The target is a rhodanese domain-containing protein from Galdieria, and the sequence used may cover just one domain of it.

Target sequence: MSSLPLFSIKPDKLVESLRQGELRSGKLVVVDVRDDDRSLGSIVGSYWLPSDEFIKDVRTSVNHLLEVHPKAKKFVFHCQLSKVRGPRCANMFREEVAMNHQSRAQDMEVYLLEGGFQAFSHKYCRDRELVNGT

The binder is a 122-residue nanobody, starting from: QVQLQESGGGLVQAGGSLRLSCAASGTTLSYLETGWYRQAPGKEREFVATIGRDRYIKYADSVKGRFTISRDNAKNTVYLQMNSLKPEDTAVYYCAVSPYGNIERLRFVSYWGQGTQVTVSS

Folding the sequences together gives this model.
């Protein structure tokens, strides 16, 4: 059984989507899988789902995420650097959706934010509409 | 469909306390960010407090140290304990809910309750 593809998205491209209101309309979800390092700041409007909670019970976590975001078609995962936690959670998400949420999977796109929160905040930390501080 | 019902408002003397409740149906509050806003006559709605699924809590500066937000997952209910009340706290208090973070920014609120009146006499 094939999984959904995992795409990459650069900070500038995510910002285009955010400024176009895709998050506020419910079509886009930014999933932040960081732990204590979320205290370093966050992308405005992001949904916090720590990787240790996600990995503990992937099926339950995906059910909840889809339940509270019923219109979402774009899911952008990230951690601090998008090297370990982000890719792991994104892959588990797309495998679970492809296996157990096939109707939702049909129109869904899953992305990994290149460079994670660090790259995003490096470019955009001064824009308070995009980045929360500590 | 999401429904939010506030309760616990009323008339109280300055220095007194009230506890507001927001009971939800049609959604599970522990998966969401929930908070309180208030609106005095002739004024815009003002952020009061929020509690997120990560137990992140934020308060407006004007209520820090006096108000406490909490959540009872078993009852699917969020509370606002208001102590040391001042006449300036007089307002209609609204429960606010969002699947997105940052509901201290009004544009991210997805659902509102109907409001409960709090009146603080001098």

Numbering is sequential along each chain and follows no antibody scheme. All structures and changes in binding here are computed predictions, with nothing measured in the lab.

The site on the target centres on a strand made of Tyr47, Trp48 and Leu49. Around it lie nonpolar residues such as Leu23, Val44, Pro50 and Val68, the histidines His64 and His69, and acidic residues including Asp35, Asp52, Glu53 and Glu129. The starting nanobody sets CDR1 against the helix bearing target His64, CDR2 against the strand, and CDR3 over the loop at target Val44 and Gly45. Each candidate is made from the template, meaning the best design so far.

## Candidate 1: Gly52Phe

Gly52Phe leaves the binder's predicted hold on the target tighter than in the starting design. Glycine at this CDR2 position makes no lasting contact, whereas phenylalanine rests against target Trp48. Binder Arg53 gains packing with target Pro50 and loses it with Tyr47, while binder Tyr31 and Tyr100 give up hydrogen bonds to target His64 and Leu23, respectively. Covering the tryptophan with an aromatic ring probably outweighs those losses. This candidate becomes the template.

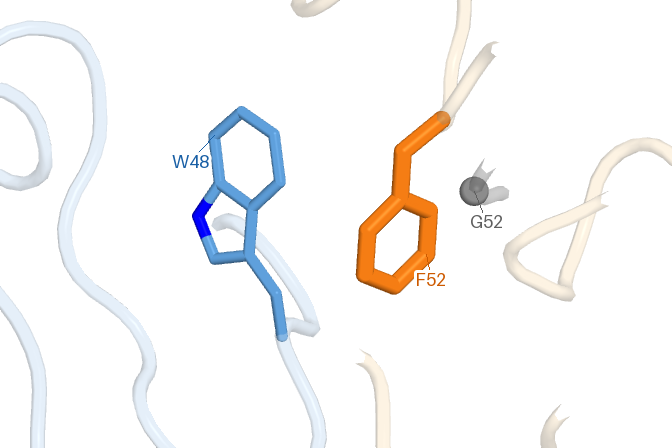
Gly52Phe beside target Trp48, with the old side chain in gray, the new one in orange and the target in blue. The close-ups each come from a single predicted structure, whose polar contacts are dashed; a bond that most other predictions lack is treated as absent in the text.

## Candidate 2: Phe108Leu

With Phe108Leu, the modelled complex seems about as tightly bound as the template. The CDR3 phenylalanine lies against target Arg24, Val44 and Gly45, while leucine only grazes Leu23, Val44 and Gly45. The lighter contact costs little, suggesting that a smaller hydrophobic group is enough here. The template keeps Phe108.

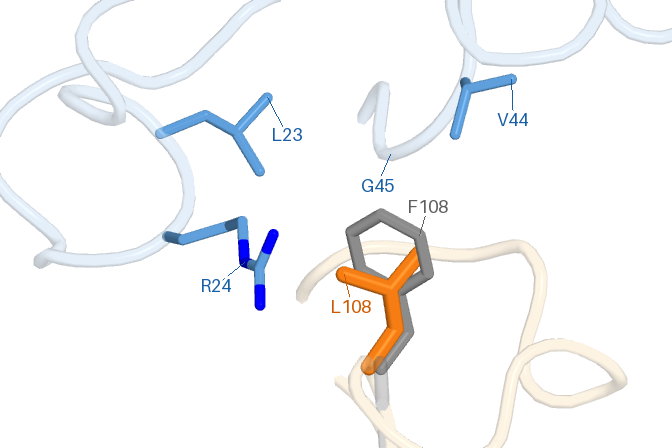
Phe108Leu with target Leu23, Arg24, Val44 and Gly45.

## Candidate 3: Leu32Ile and Arg55Tyr

Next to the template, the variant with Leu32Ile and Arg55Tyr is predicted to bind far worse. In the template, CDR1 Leu32 touches target Val68, and CDR2 Arg55 forms salt bridges with target Asp35 and Asp52 while lying along Trp48 and Pro50. The variant cannot be placed reliably, so its contacts are unknown. Losing the positive charge beside the aspartates is a plausible cause, though the altered branching at position 32 may contribute. Neither edit is kept.

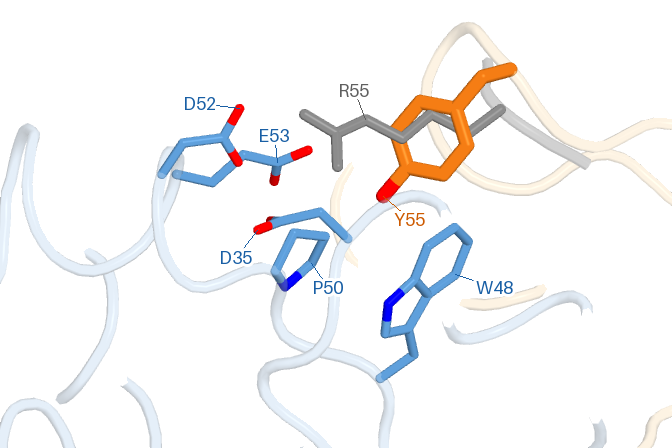
Arg55Tyr, superimposed on the template's pose, with target Asp35, Trp48, Pro50, Asp52 and Glu53.

## Candidate 4: Tyr31Trp and Arg105Asp

Computed binding after Tyr31Trp and Arg105Asp is worse than the template's. In CDR1, tryptophan keeps the backbone hydrogen bond to target Tyr47 and the packing on His64, adding contact with Ser61 and a hydrogen bond to His64. In CDR3, Arg105 lies on target Val44 and hydrogen-bonds to Asn132 and the Arg128 backbone, and aspartate replaces none of this.

Binder Arg55 gains packing with target Glu53, but binder Arg53 leaves target Leu49 and Pro50, and binder Asn102 loses its bond to target Gly45. A short, acidic residue near target Glu129 may be the problem, although the edits are not separated. Both are dropped.

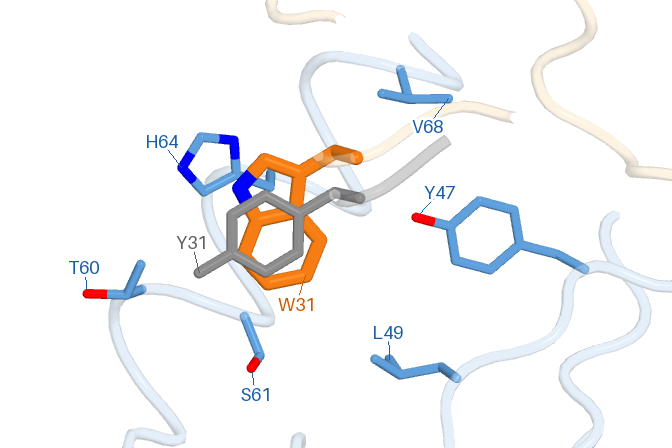
Tyr31Trp with target Tyr47, Leu49, Thr60, Ser61, His64 and Val68.

## Candidate 5: Tyr31Val and Asn102Asp

For Tyr31Val with Asn102Asp, the predicted binding outlook is better than the template's. Valine preserves the backbone hydrogen bond to target Tyr47 and the contact with His64. Aspartate in CDR3, like asparagine, hydrogen-bonds to target Asn132 and the Gly45 backbone. These unchanged contacts do not explain the gain or show which edit supplies it. Both edits enter the template.

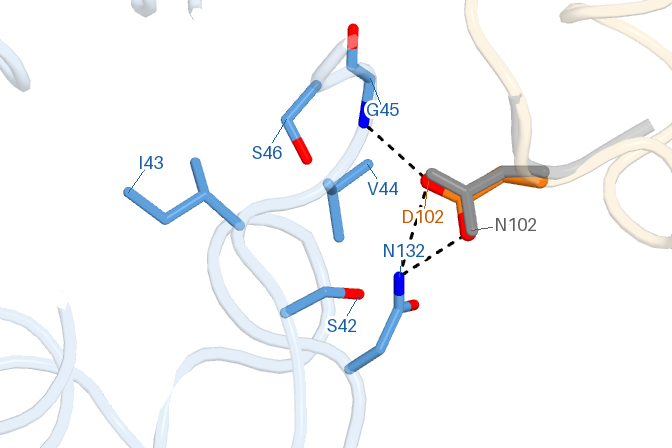
Asn102Asp with target Ser42, Ile43, Val44, Gly45, Ser46 and Asn132.

## Candidate 6: Tyr100Phe

Tyr100Phe, compared with the template, is predicted to roughly preserve affinity. Without its hydroxyl, the CDR3 ring still meets target Leu23 and Gly45 but no longer reaches His69. The hydroxyl and that histidine contact therefore appear to add little overall. The template is unchanged.

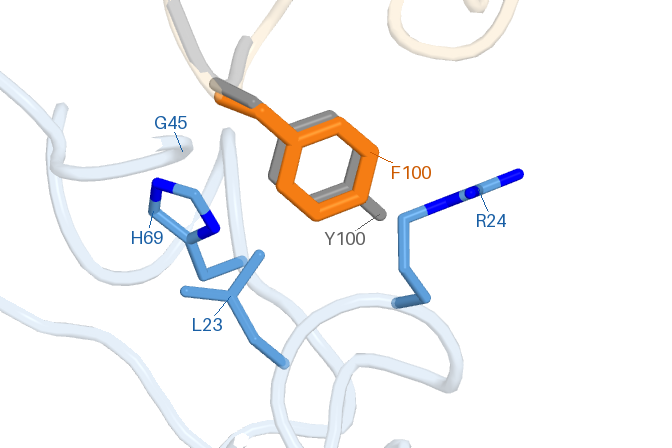
Tyr100Phe with target Leu23, Arg24, Gly45 and His69.

## Candidate 7: Tyr100Asn

Tyr100Asn tightens the binder's predicted hold relative to the template. Asparagine keeps the contacts with target Leu23 and Gly45 and loses His69, just as phenylalanine does, so the contacts alone do not account for the improvement. A small polar side chain may suit the loop's shape or its exposure to water better than either ring. Asn100 is carried forward.

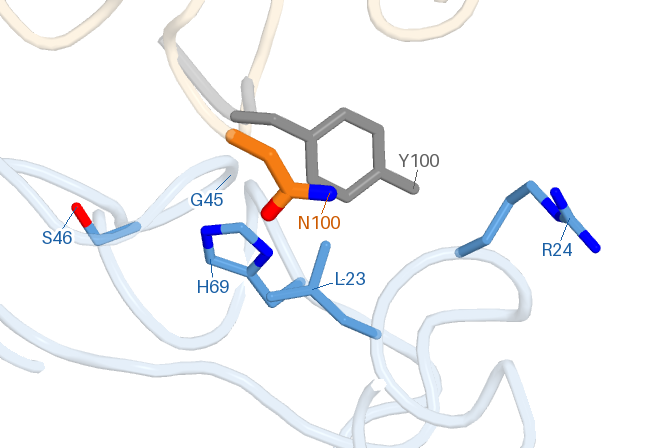
Tyr100Asn with target Leu23, Arg24, Gly45, Ser46 and His69.

## Candidate 8: Thr28Ile and Pro99Val

With Thr28Ile and Pro99Val, the modelled complex seems more tightly bound than the template. In CDR1, threonine only brushes target His64, while the larger isoleucine settles against His64 and Glu67. In CDR3, valine keeps proline's backbone hydrogen bond to target His69 and shifts its packing from Val68 to His69. Fuller coverage of the helix or a less constrained CDR3 backbone could be responsible. The edits join the template together.

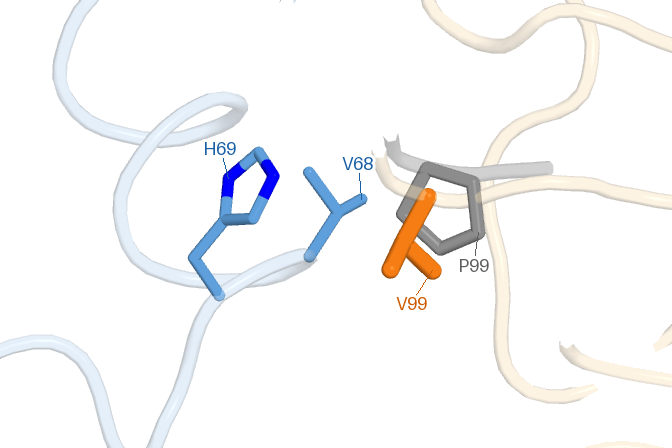
Pro99Val with target Val68 and His69.

## Candidate 9: Phe52Ser and Gly101Ser

The variant with Phe52Ser and Gly101Ser is expected to bind far worse than the template. Ser52 scarcely reaches target Trp48, which the phenylalanine covers. Binder Arg53 and Arg55 also lose their packing on that tryptophan, and Arg53 comes away from target Leu49. In CDR3, Ser101 turns a glancing contact with target Ser46 into hydrogen bonds to its backbone. The likeliest reading is that these bonds cannot offset a loosened CDR2, though replacing the glycine could carry its own cost. Neither edit is kept.

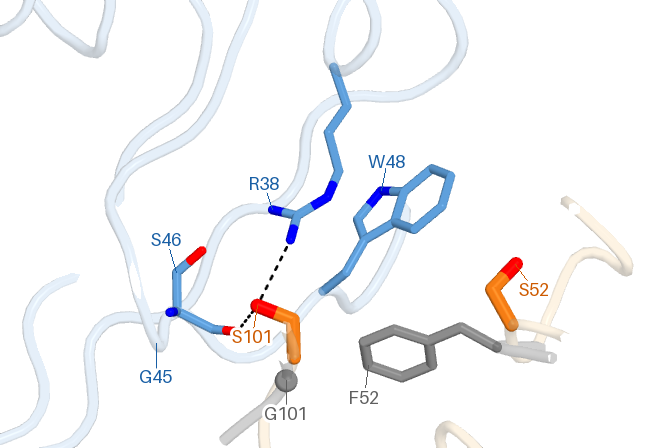
Gly101Ser and Phe52Ser with target Arg38, Gly45, Ser46 and Trp48.

## Candidate 10: Phe52Gly and Arg53Phe

Predicted binding after Phe52Gly and Arg53Phe is far worse than the template's, and no dependable arrangement of the complex emerges. The edits remove both the ring on target Trp48 and a heavily engaged arginine. In the template, Arg53 hydrogen-bonds to target Tyr47 and the Trp48 backbone, runs along Trp48, Leu49 and Pro50, and forms a salt bridge with Glu53. A phenylalanine one position along apparently cannot stand in for this CDR2 pair. The template stays.

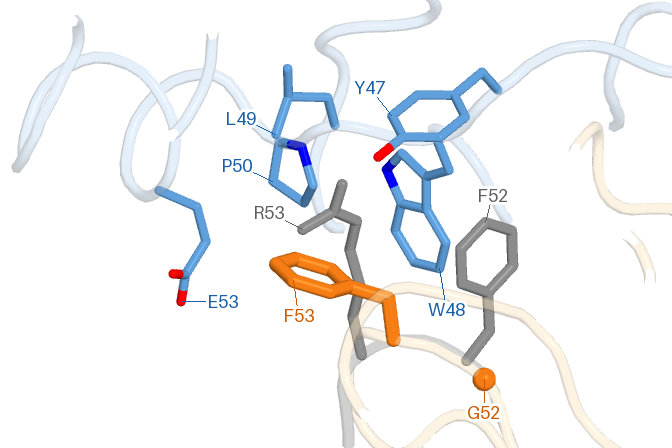
Arg53Phe and Phe52Gly with target Tyr47, Trp48, Leu49, Pro50 and Glu53.

## Candidate 11: Phe52Asn and Tyr56Phe

For Phe52Asn with Tyr56Phe, the computed binding outlook is strongly negative against the template. Binder Phe52 sits on target Trp48, whereas its CDR2 neighbour Tyr56 only skims it. The variant's position on the target is too uncertain to give new contacts. Exchanging the ring at 52 for a small amide seems more costly than removing a peripheral hydroxyl, but neither edit is tested alone. Both are set aside.

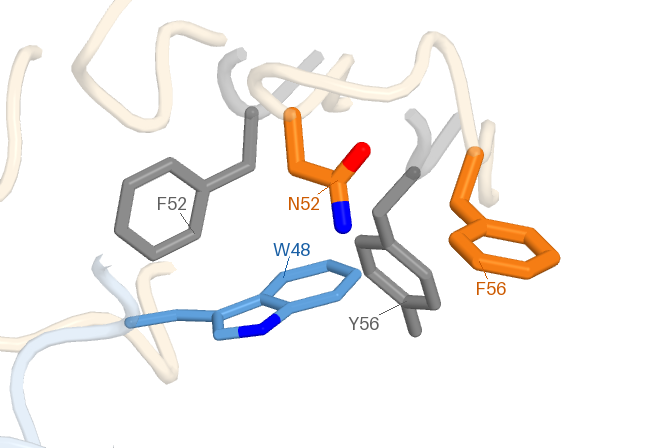
Phe52Asn and Tyr56Phe with target Trp48.

## Candidate 12: Arg53Tyr

Arg53Tyr is predicted to reduce affinity sharply compared with the template. Tyrosine still touches target Trp48 and Pro50, but the Glu53 salt bridge, the Leu49 contact and the hydrogen bonds to Tyr47 and the Trp48 backbone all disappear. This single edit isolates position 53. It suggests that arginine's charged, hydrogen-bonding tip provides something that aromatic packing cannot. Arg53 remains.

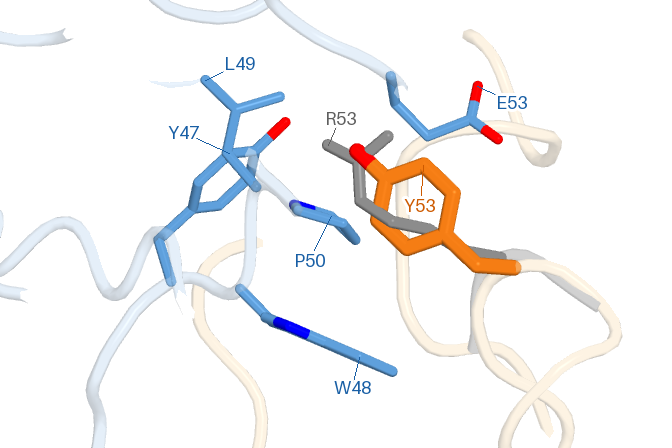
Arg53Tyr with target Tyr47, Trp48, Leu49, Pro50 and Glu53.

## Candidate 13: Leu106Glu

Leu106Glu leaves the predicted hold about where the template has it. Neither side chain at this CDR3 position makes sustained contact with the target, which probably explains why a new charge is tolerated. Binder Arg53 loses its packing on target Trp48 without evident cost. The template retains Leu106.

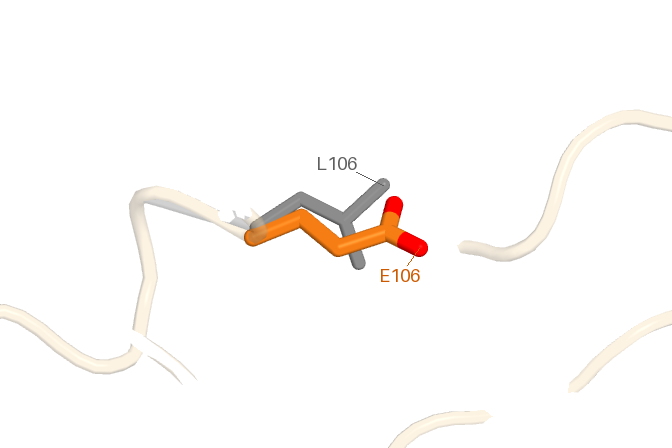
Leu106Glu, with no target residue near enough to be drawn.

## Candidate 14: Tyr56Ile and Asp102Tyr

With Tyr56Ile and Asp102Tyr, the modelled complex seems much more loosely bound than the template. Ile56 makes fuller contact with target Trp48 than tyrosine does. Tyr102 leans on target Asn132 but lacks aspartate's hydrogen bonds to that residue and the Gly45 backbone.

Farther away, binder Val31 and Leu32 gain packing on target Tyr47, yet Val31 loses its backbone hydrogen bond there, and binder Val99 loses both its bond and its packing with target His69. A bulky ring at 102 may displace the binder, although a role for Ile56 cannot be excluded. Neither edit is adopted.

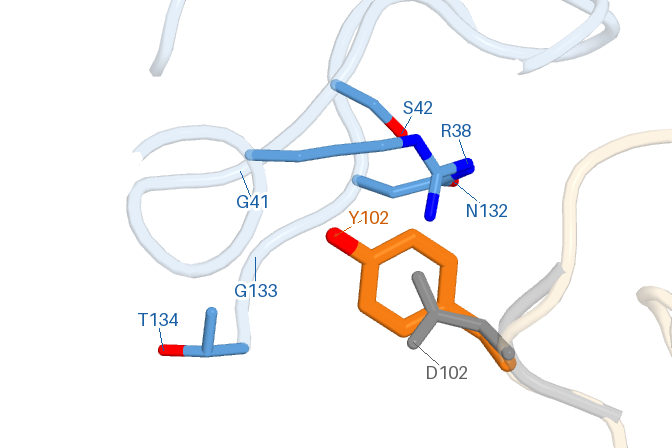
Asp102Tyr, with the template superimposed on the new pose, beside target Arg38, Gly41, Ser42, Asn132, Gly133 and Thr134.

## Candidate 15: Arg107Lys and Phe108Pro

Next to the template, the variant with Arg107Lys and Phe108Pro is predicted to bind far worse. In CDR3, Arg107 forms a salt bridge with target Glu129 despite the nearby positive charge of target Arg24, and Phe108 covers target Leu23, Val44 and Gly45. Neither replacement stays in contact.

Binder Asn100 gains a hydrogen bond to target His69, but binder Val31, Val99 and Asp102 lose theirs to target Tyr47, His69 and Gly45, respectively. Since leucine is tolerated at 108 in an earlier template, proline may be distorting the loop, though lysine's shorter reach could also matter. The template is unchanged.

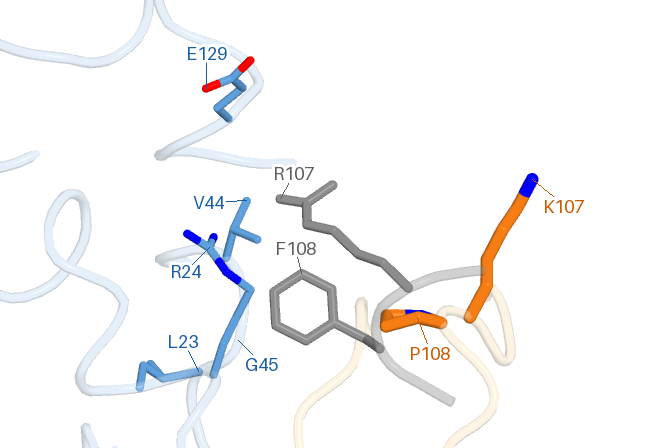
Phe108Pro and Arg107Lys with target Leu23, Arg24, Val44, Gly45 and Glu129.

## Candidate 16: Arg53Val and Arg55Met

Expected binding after Arg53Val and Arg55Met is far worse than the template's. The template's CDR2 arginines pair with target Glu53, Asp35 and Asp52 while lying across Trp48 and Pro50. Valine and methionine offer nonpolar surface without charge, and the variant has no trustworthy placement. Leaving this acidic patch without partners is the probable cause. Both edits are discarded.

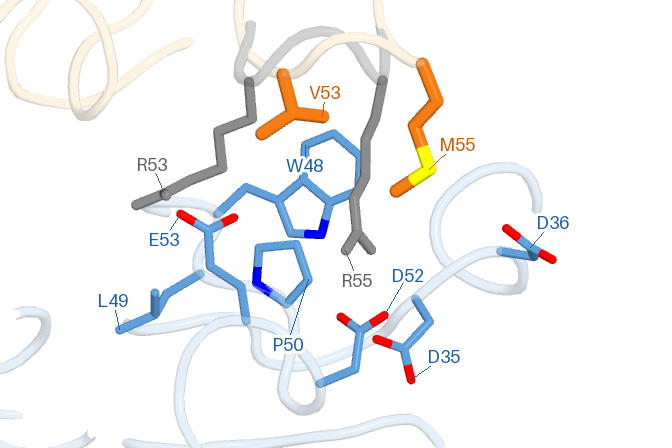
Arg53Val and Arg55Met, superimposed on the template's pose, with target Asp35, Asp36, Trp48, Leu49, Pro50, Asp52 and Glu53.

## The resulting design

Candidate 8 is the best overall, carrying Thr28Ile, Tyr31Val, Gly52Phe, Pro99Val, Tyr100Asn and Asn102Asp. It is predicted to bind far better than the starting nanobody, and its interface is modelled with confidence.

Final sequence: QVQLQESGGGLVQAGGSLRLSCAASGTILSVLETGWYRQAPGKEREFVATIFRDRYIKYADSVKGRFTISRDNAKNTVYLQMNSLKPEDTAVYYCAVSVNGDIERLRFVSYWGQGTQVTVSS

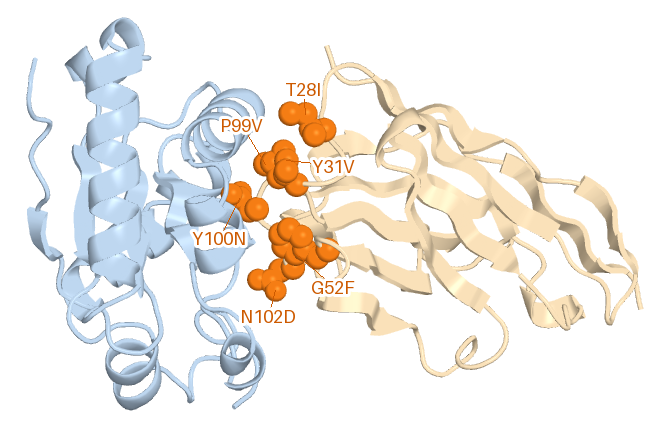
The whole final complex, with the target in pale blue, the binder in pale orange and side chains that differ from the start as orange spheres.

## What the target wants

The predictions favor a CDR2 that combines an aromatic ring with positive charge. Binder Phe52 covers target Trp48, Arg53 engages the target strand and Glu53, and Arg55 pairs with target Asp35 and Asp52. Single edits support Phe52 and Arg53, while the case for Arg55 rests on paired edits.

Around target His64 and His69, they favor branched hydrophobic residues at binder positions 28, 31 and 99, each introduced as part of a pair, with the backbone hydrogen bonds to target Tyr47 and His69 intact. Elsewhere in CDR3, the favored design has a small polar residue at 100, a compact hydrogen-bond acceptor at 102, arginines at 105 and 107 facing target Glu129, and a hydrophobic residue at 108, where leucine also serves. Binder position 106 tolerates a negative charge.

The predictions argue against small residues at binder position 52 and uncharged ones at 53 or 55. With less certainty, because each comes with another edit, they also argue against a bulky ring at 102, an acid at 105 and proline at 108.